# Tuning a minibinder against a cold-shock domain

The surface this binder covers is a stretch of beta sheet with exposed phenylalanines, bordered by loops rich in charged and polar residues. It belongs to a CSD (cold-shock domain)-containing protein, and the 81-residue helical minibinder lays its second and third helices across it.

Target sequence: MATGTMKKRVEGKDFRFITPDEGGNDLFSFKDAYPGETPEDKKKYMDDLNEGDKVSFDVEQSEKGPRAVDIKRAE

Starting binder: SAELKRLMKELDELVAEPKRVSFPLYLEHLDVFEEGRNILDQLAKAPPGPSKDNVRSKFLQIAGFLQDKIDEEKRRQAANQ

Structure prediction before any mutation:
Amino acid sequence: MATGTMKKRVEGKDFRFITPDEGGNDLFSFKDAYPGETPEDKKKYMDDLNEGDKVSFDVEQSEKGPRAVDIKRAE
Amino acid sequence: SAELKRLMKELDELVAEPKRVSFPLYLEHLDVFEEGRNILDQLAKAPPGPSKDNVRSKFLQIAGFLQDKIDEEKRRQAANQ
């Protein structure tokens, strides 16, 4: 489990970037990686996070690089 | 390596001219395609160093996400045959 901070939102977009606390490159996240029962709930959760808010997540490695999954608010 | 260069070329073409993307899928992720093209421009202008590495990483992640969505759509269509 990793932690990071939310980068500034780009209004109207279905994705955001996260700065990992451990360092390294920014992580791309799509709305489906956020909590919620519907796609609309997931997008609302993602959009309600402010720049600088702390999040926890798992990092999945692939040949195309890491990605953040199971993202949620942290303290 | 030759495999990494081929992957980058394929992802560049996917983002720049998405010929292999169905129109509904393209519209569903239009904002991600637009960000991919913006990042590709940034990568072309980035000076060597950690900043360029970060930009390249963002591009790979976005392009990989889009490729995964394309592959998922193909698998779903094949399963319906």

The target's aromatic patch consists of Phe15, Phe17, Phe28 and Phe30, with Lys13, Asp14, Asn25, Asp26, Asp32, Lys64 and Arg67 around it. Every structure and outcome here is computed, with no measured affinity behind it. Each design adds binder mutations to the parent, meaning the best design so far, which at first is the starting binder.

1. D31Q+D53I+F65L. Binder Asp31 hydrogen-bonds to the backbone of target Asp14 and rests on Phe15, binder Asp53 grazes target Asn25, and binder Phe65 lies against target Phe28 and Phe30. The combination is predicted to destabilize the complex severely. No reliable bound arrangement emerges, so the contacts cannot show which mutation is responsible.

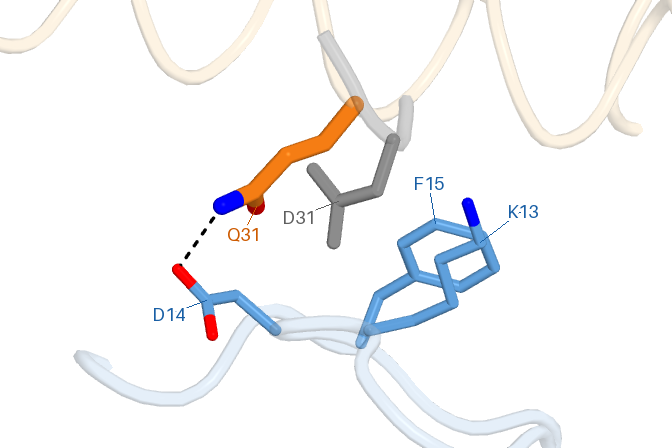
D31Q with target Lys13, Asp14 and Phe15; close-ups show the old side chain in gray, the new one in orange and target residues in blue. Dashes in these pictures mark polar contacts in a single prediction; the description keeps to bonds found in a majority of the models.

2. E35I+D53Q. In the parent, Glu35 on helix 2 leans on target Phe15, while Asp53 on helix 3 only skims target Asn25. Computed binding goes down sharply. The binder's placement is again uncertain; beta-branched isoleucine may sit poorly in the helix, but D53Q could also be the cause.

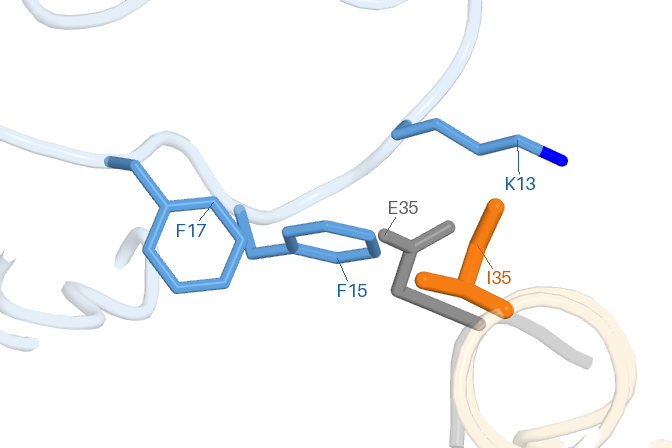
E35I with target Lys13, Phe15 and Phe17.

3. D53N+I62H. Binder Asp53 sits at the rim near target Asn25, and binder Ile62 presses on target Phe28. This design comes out far behind in the prediction. The new Asn53 remains peripheral, while His62 reaches target Phe15, Phe17 and Phe28. Burying a polar ring among phenylalanines may cost more than the added contact repays.

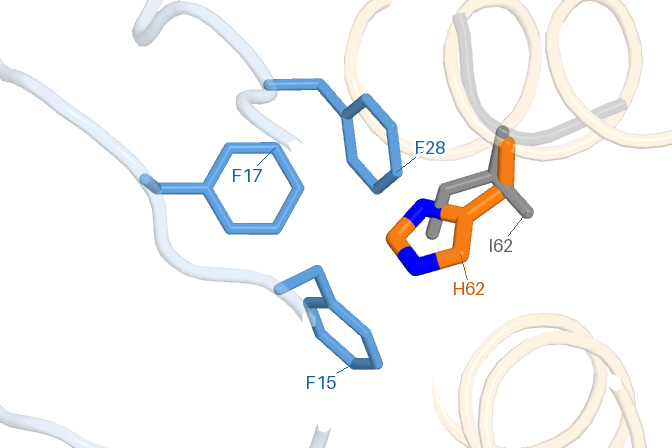
I62H with target Phe15, Phe17 and Phe28.

4. P24A+E35L+L43F. Of these helix 2 residues, only Glu35 steadily touches the target, at Phe15. The set is predicted to stabilize the complex and becomes the parent. Binder Leu35 spans target Phe15, Phe17 and Phe28, and binder Glu10 and Asp31 gain salt bridges to target Lys64 and Lys13, respectively. Replacing a charge with a hydrocarbon over aromatic rings is the likeliest benefit, although the other mutations may contribute.

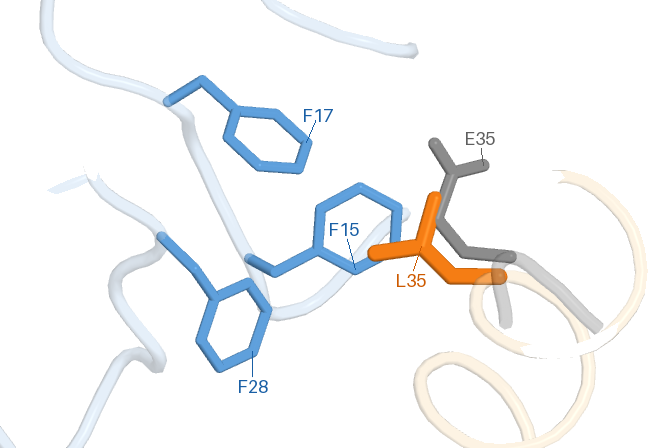
E35L with target Phe15, Phe17 and Phe28.

5. P18A+S57H. Binder Pro18, in helix 1, makes no lasting target contact, and binder Ser57 touches target Asn25. Computed binding goes up, and both mutations carry forward. His57 adds a hydrogen bond to target Asn25, though the bridge from binder Asp31 to target Lys13 disappears. The gain could come from the new bond or from a steadier helix without proline.

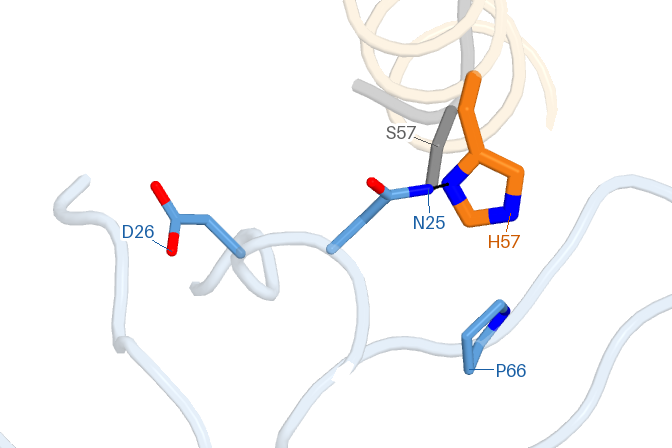
S57H with target Asn25, Asp26 and Pro66.

6. E28P+E34D+L35F. The parent's Glu28 brushes target Asp14 and Phe30, its Glu34 pairs with target Lys13, and its Leu35 covers the aromatic patch. The changes are predicted to be highly damaging. The shorter Asp34 loses the salt bridge, and Phe35 keeps target Phe15 and Phe17 but misses Phe28. Proline may also distort helix 2.

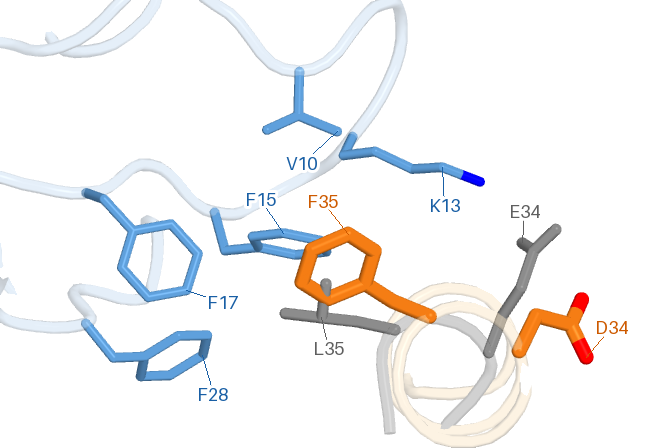
L35F and E34D with target Val10, Lys13, Phe15, Phe17 and Phe28.

7. M8K+L35E. Binder Met8 lies off the interface, whereas binder Leu35 meets target Phe15, Phe17 and Phe28. This pair is predicted to impair binding greatly. Of those rings, glutamate retains only Phe15. That supports a preference for leucine here, though M8K might separately disturb the binder's fold.

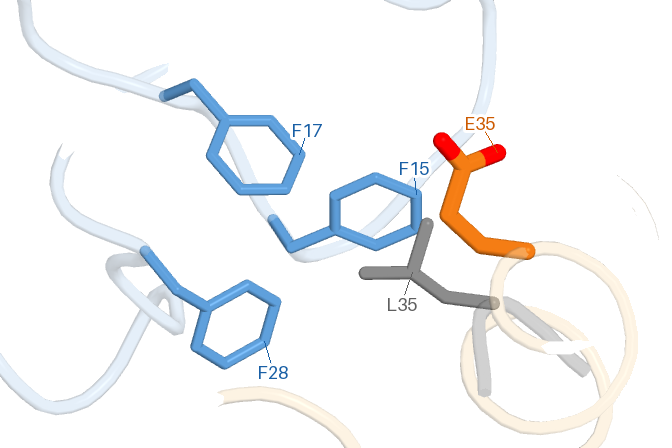
L35E with target Phe15, Phe17 and Phe28.

8. D31M+V32W+K58Y. The parent's Asp31 bonds to the target's Asp14 backbone, its Val32 nestles against target Phe28 and Phe30, and its Lys58 lies on target Phe17. Computed binding goes down steeply. With no dependable model of the complex, the cause is open, but tryptophan may be too large for the space valine fills.

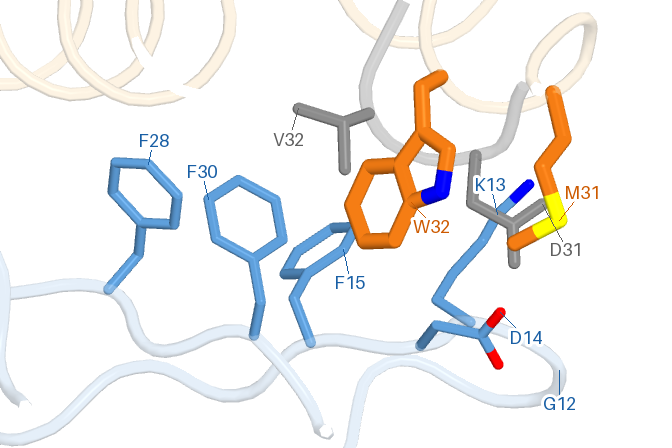
D31M and V32W with target Gly12, Lys13, Asp14, Phe15, Phe28 and Phe30.

9. E28A+I39L+A63I. Binder Glu28 lightly touches target Asp14 and Phe30, binder Ile39 has no regular target partner, and binder Ala63 just reaches target Lys64. The design comes out ahead in the prediction and takes over as parent. Ile63 now rests against target Lys64, while contacts at the other two positions are unchanged. A larger nonpolar group may suit the lysine's hydrocarbon stem, but its effect is not isolated.

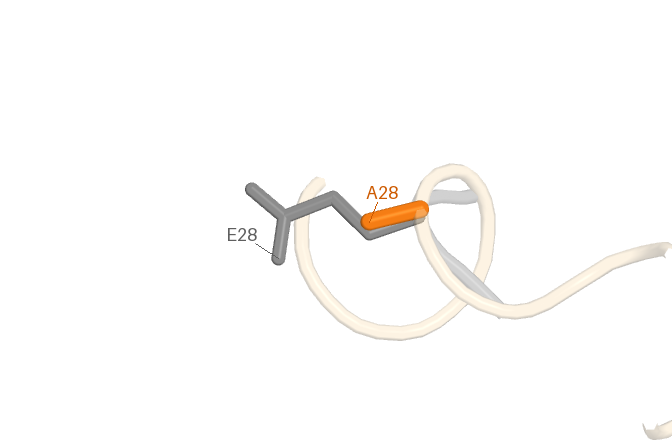
E28A, with no target residue near enough to draw.

10. D31Q+F65Y. Binder Asp31 holds the backbone of target Asp14 despite their like charges, and binder Phe65 contacts target Phe28, Phe30 and Arg67. Together the mutations are predicted to destabilize the complex strongly. Yet Gln31 adds a hydrogen bond to the target's Gly12 backbone, and Tyr65 bonds to target Asp32. These contacts do not explain the loss; perhaps the new bonds fail to repay the cost of shedding water.

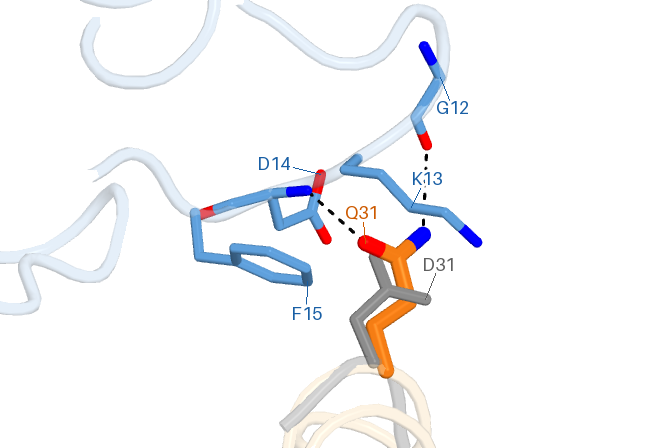
D31Q with target Gly12, Lys13, Asp14 and Phe15.

11. E10Q+D31G. The parent's Glu10 forms a salt bridge with target Lys64, and its Asp31 engages target Lys13, Asp14 and Phe15. Removing both acids is predicted to impair binding. The bridge vanishes, and Gly31 keeps only a glancing contact with target Phe15. Either loss could matter, and glycine may also loosen the helix.

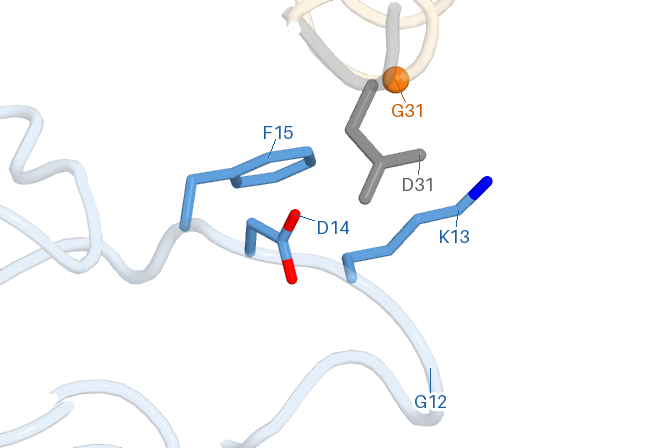
D31G with target Gly12, Lys13, Asp14 and Phe15.

12. A2E+K58M. Binder Ala2 is clear of the interface, while binder Lys58 runs along target Phe17. The result comes out behind in the prediction. Met58 still touches that ring, so packing offers little explanation. Losing a positive charge near target Asp26 is a plausible cause, though A2E cannot be excluded.

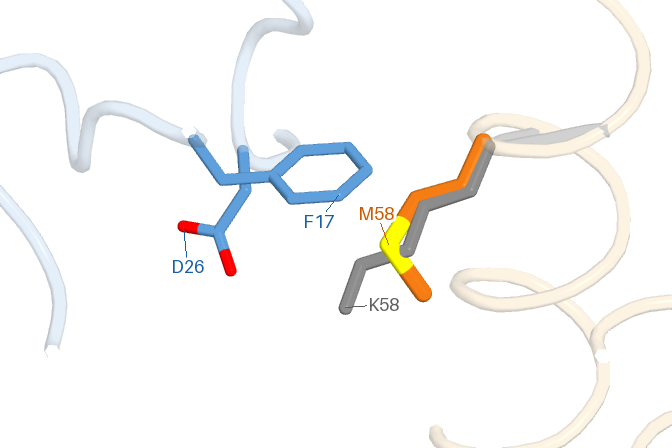
K58M with target Phe17 and Asp26.

13. L60Y+Q61L. Binder Leu60 leans on target Lys64, and binder Gln61 hydrogen-bonds to the backbone of target Asp26 and Phe28. Computed binding goes down. Leu61 touches target Phe28, Gly65 and Pro66, but its side chain cannot form those bonds, and Tyr60 hardly reaches target Lys64. Leaving backbone groups unpartnered probably contributes.

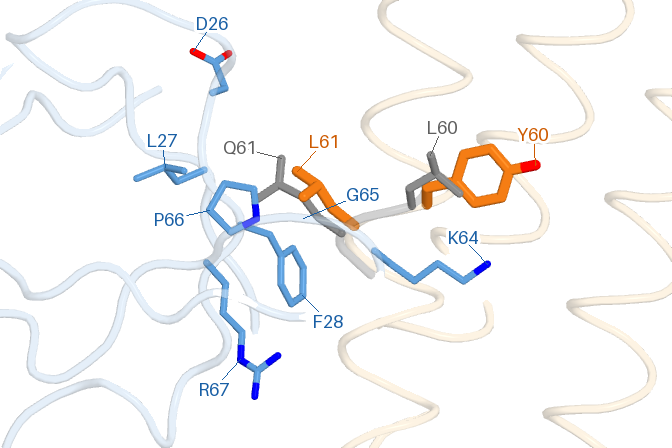
Q61L and L60Y with target Asp26, Phe28, Lys64, Gly65 and Pro66.

14. A28Q+L35F+G64L. The parent's Ala28 skims target Asp14 and Phe30, its Leu35 sits on the aromatic patch, and its Gly64 faintly contacts target Ser62, Lys64 and Arg67. The trio is predicted to be very damaging. Leu64 settles against target Lys64, but Phe35 again misses target Phe28, and binder Glu10 and Glu34 lose their salt bridges. A rigid ring at position 35 may fit less well than leucine.

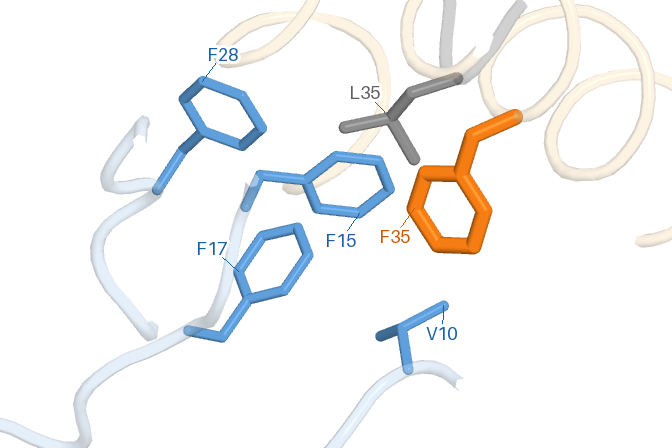
L35F with target Val10, Phe15, Phe17 and Phe28.

15. H57N+L60R+G64F. Binder His57 contacts target Asn25, binder Leu60 meets target Lys64, and binder Gly64 offers only slight contact nearby. The mutations are predicted to be tolerated, with no clear gain, so the parent stays. Asn57 keeps its neighbor and Phe64 covers target Ser62, Lys64 and Arg67, but binder positions 10, 60 and 63 let go of that lysine. The gains and losses may cancel.

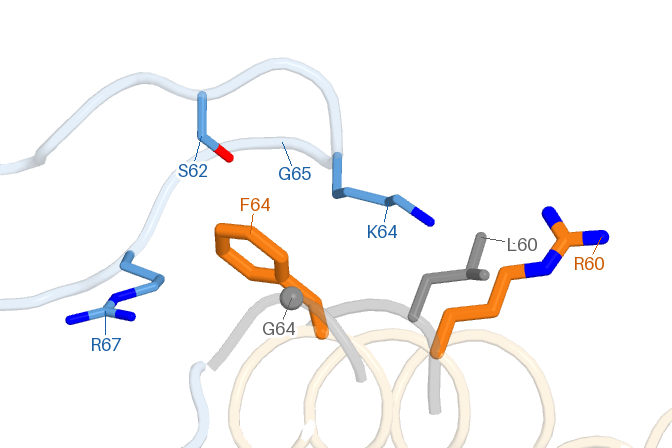
G64F and L60R with target Ser62, Lys64, Gly65 and Arg67.

16. A28E+H57S. Both restore starting residues, replacing Ala28 near target Asp14 and Phe30, and His57 against target Asn25. Computed binding is essentially level, and the parent is kept. Ser57 still touches target Asn25, and binder Asn54 regains hydrogen bonds to target Asp26. Unless the reversions offset each other, the gains in designs 5 and 9 probably owe more to their other mutations.

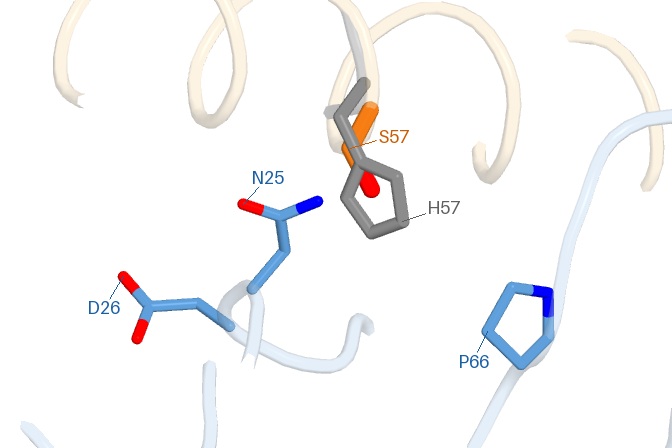
H57S with target Asn25, Asp26 and Pro66.

17. L35M+N54S+D68E. The parent's Leu35 spans target Phe15, Phe17 and Phe28, its Asn54 grazes target Asn25, and its Asp68 pairs with target Arg67. This design falls far behind in the prediction. Met35 holds only target Phe15, and Glu68 loses the salt bridge despite keeping the charge. Side-chain shape and length seem to matter as well as chemical class.

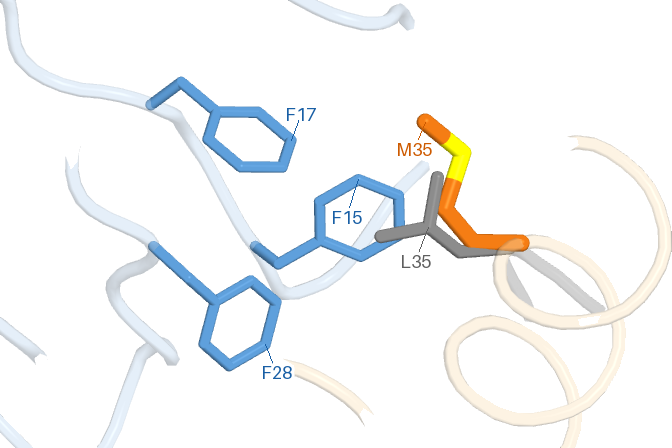
L35M with target Phe15, Phe17 and Phe28.

Design 9 is the best overall, coming out far ahead of the start in the prediction, with a confidently modelled interface. It carries P18A+P24A+E28A+E35L+I39L+L43F+S57H+A63I.

Final binder: SAELKRLMKELDELVAEAKRVSFALYLAHLDVFELGRNLLDQFAKAPPGPSKDNVRHKFLQIIGFLQDKIDEEKRRQAANQ

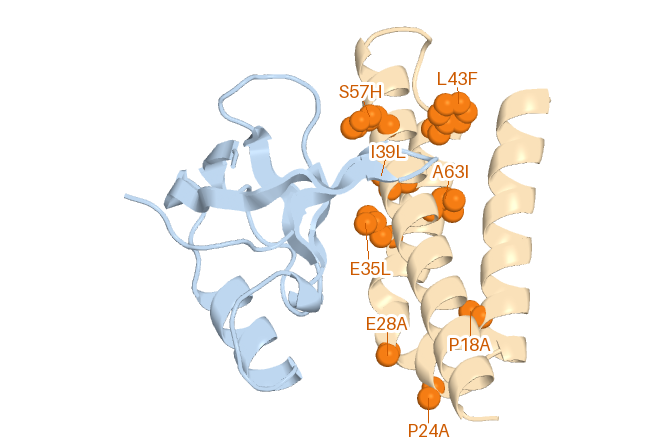
The final complex, with the target in pale blue, the binder in pale orange and side chains that differ from the start as orange spheres.

Against this target, the predictions favor a closely fitted nonpolar center: binder Leu35 across target Phe15, Phe17 and Phe28, with binder Val32, Ile62 and Phe65 completing the cover of target Phe28 and Phe30. At the edge, binder Leu60 and Ile63 lie against target Lys64. Around that center, the favored designs keep hydrogen bonds from binder Asp31 and Gln61 to the target backbone, along with binder Lys58 near target Phe17 and Asp26. They also pair binder Glu10, Glu34 and Asp68 with target Lys64, Lys13 and Arg67, respectively.

Because the mutations come in groups, each single-position preference is an inference. With that caution, the predictions argue against charged, polar or oversized replacements over the phenylalanines, and against swapping binder Leu35 even for another hydrophobic residue. They also disfavor adding proline or glycine to helix 2 and changing the length of an acid that already reaches its partner.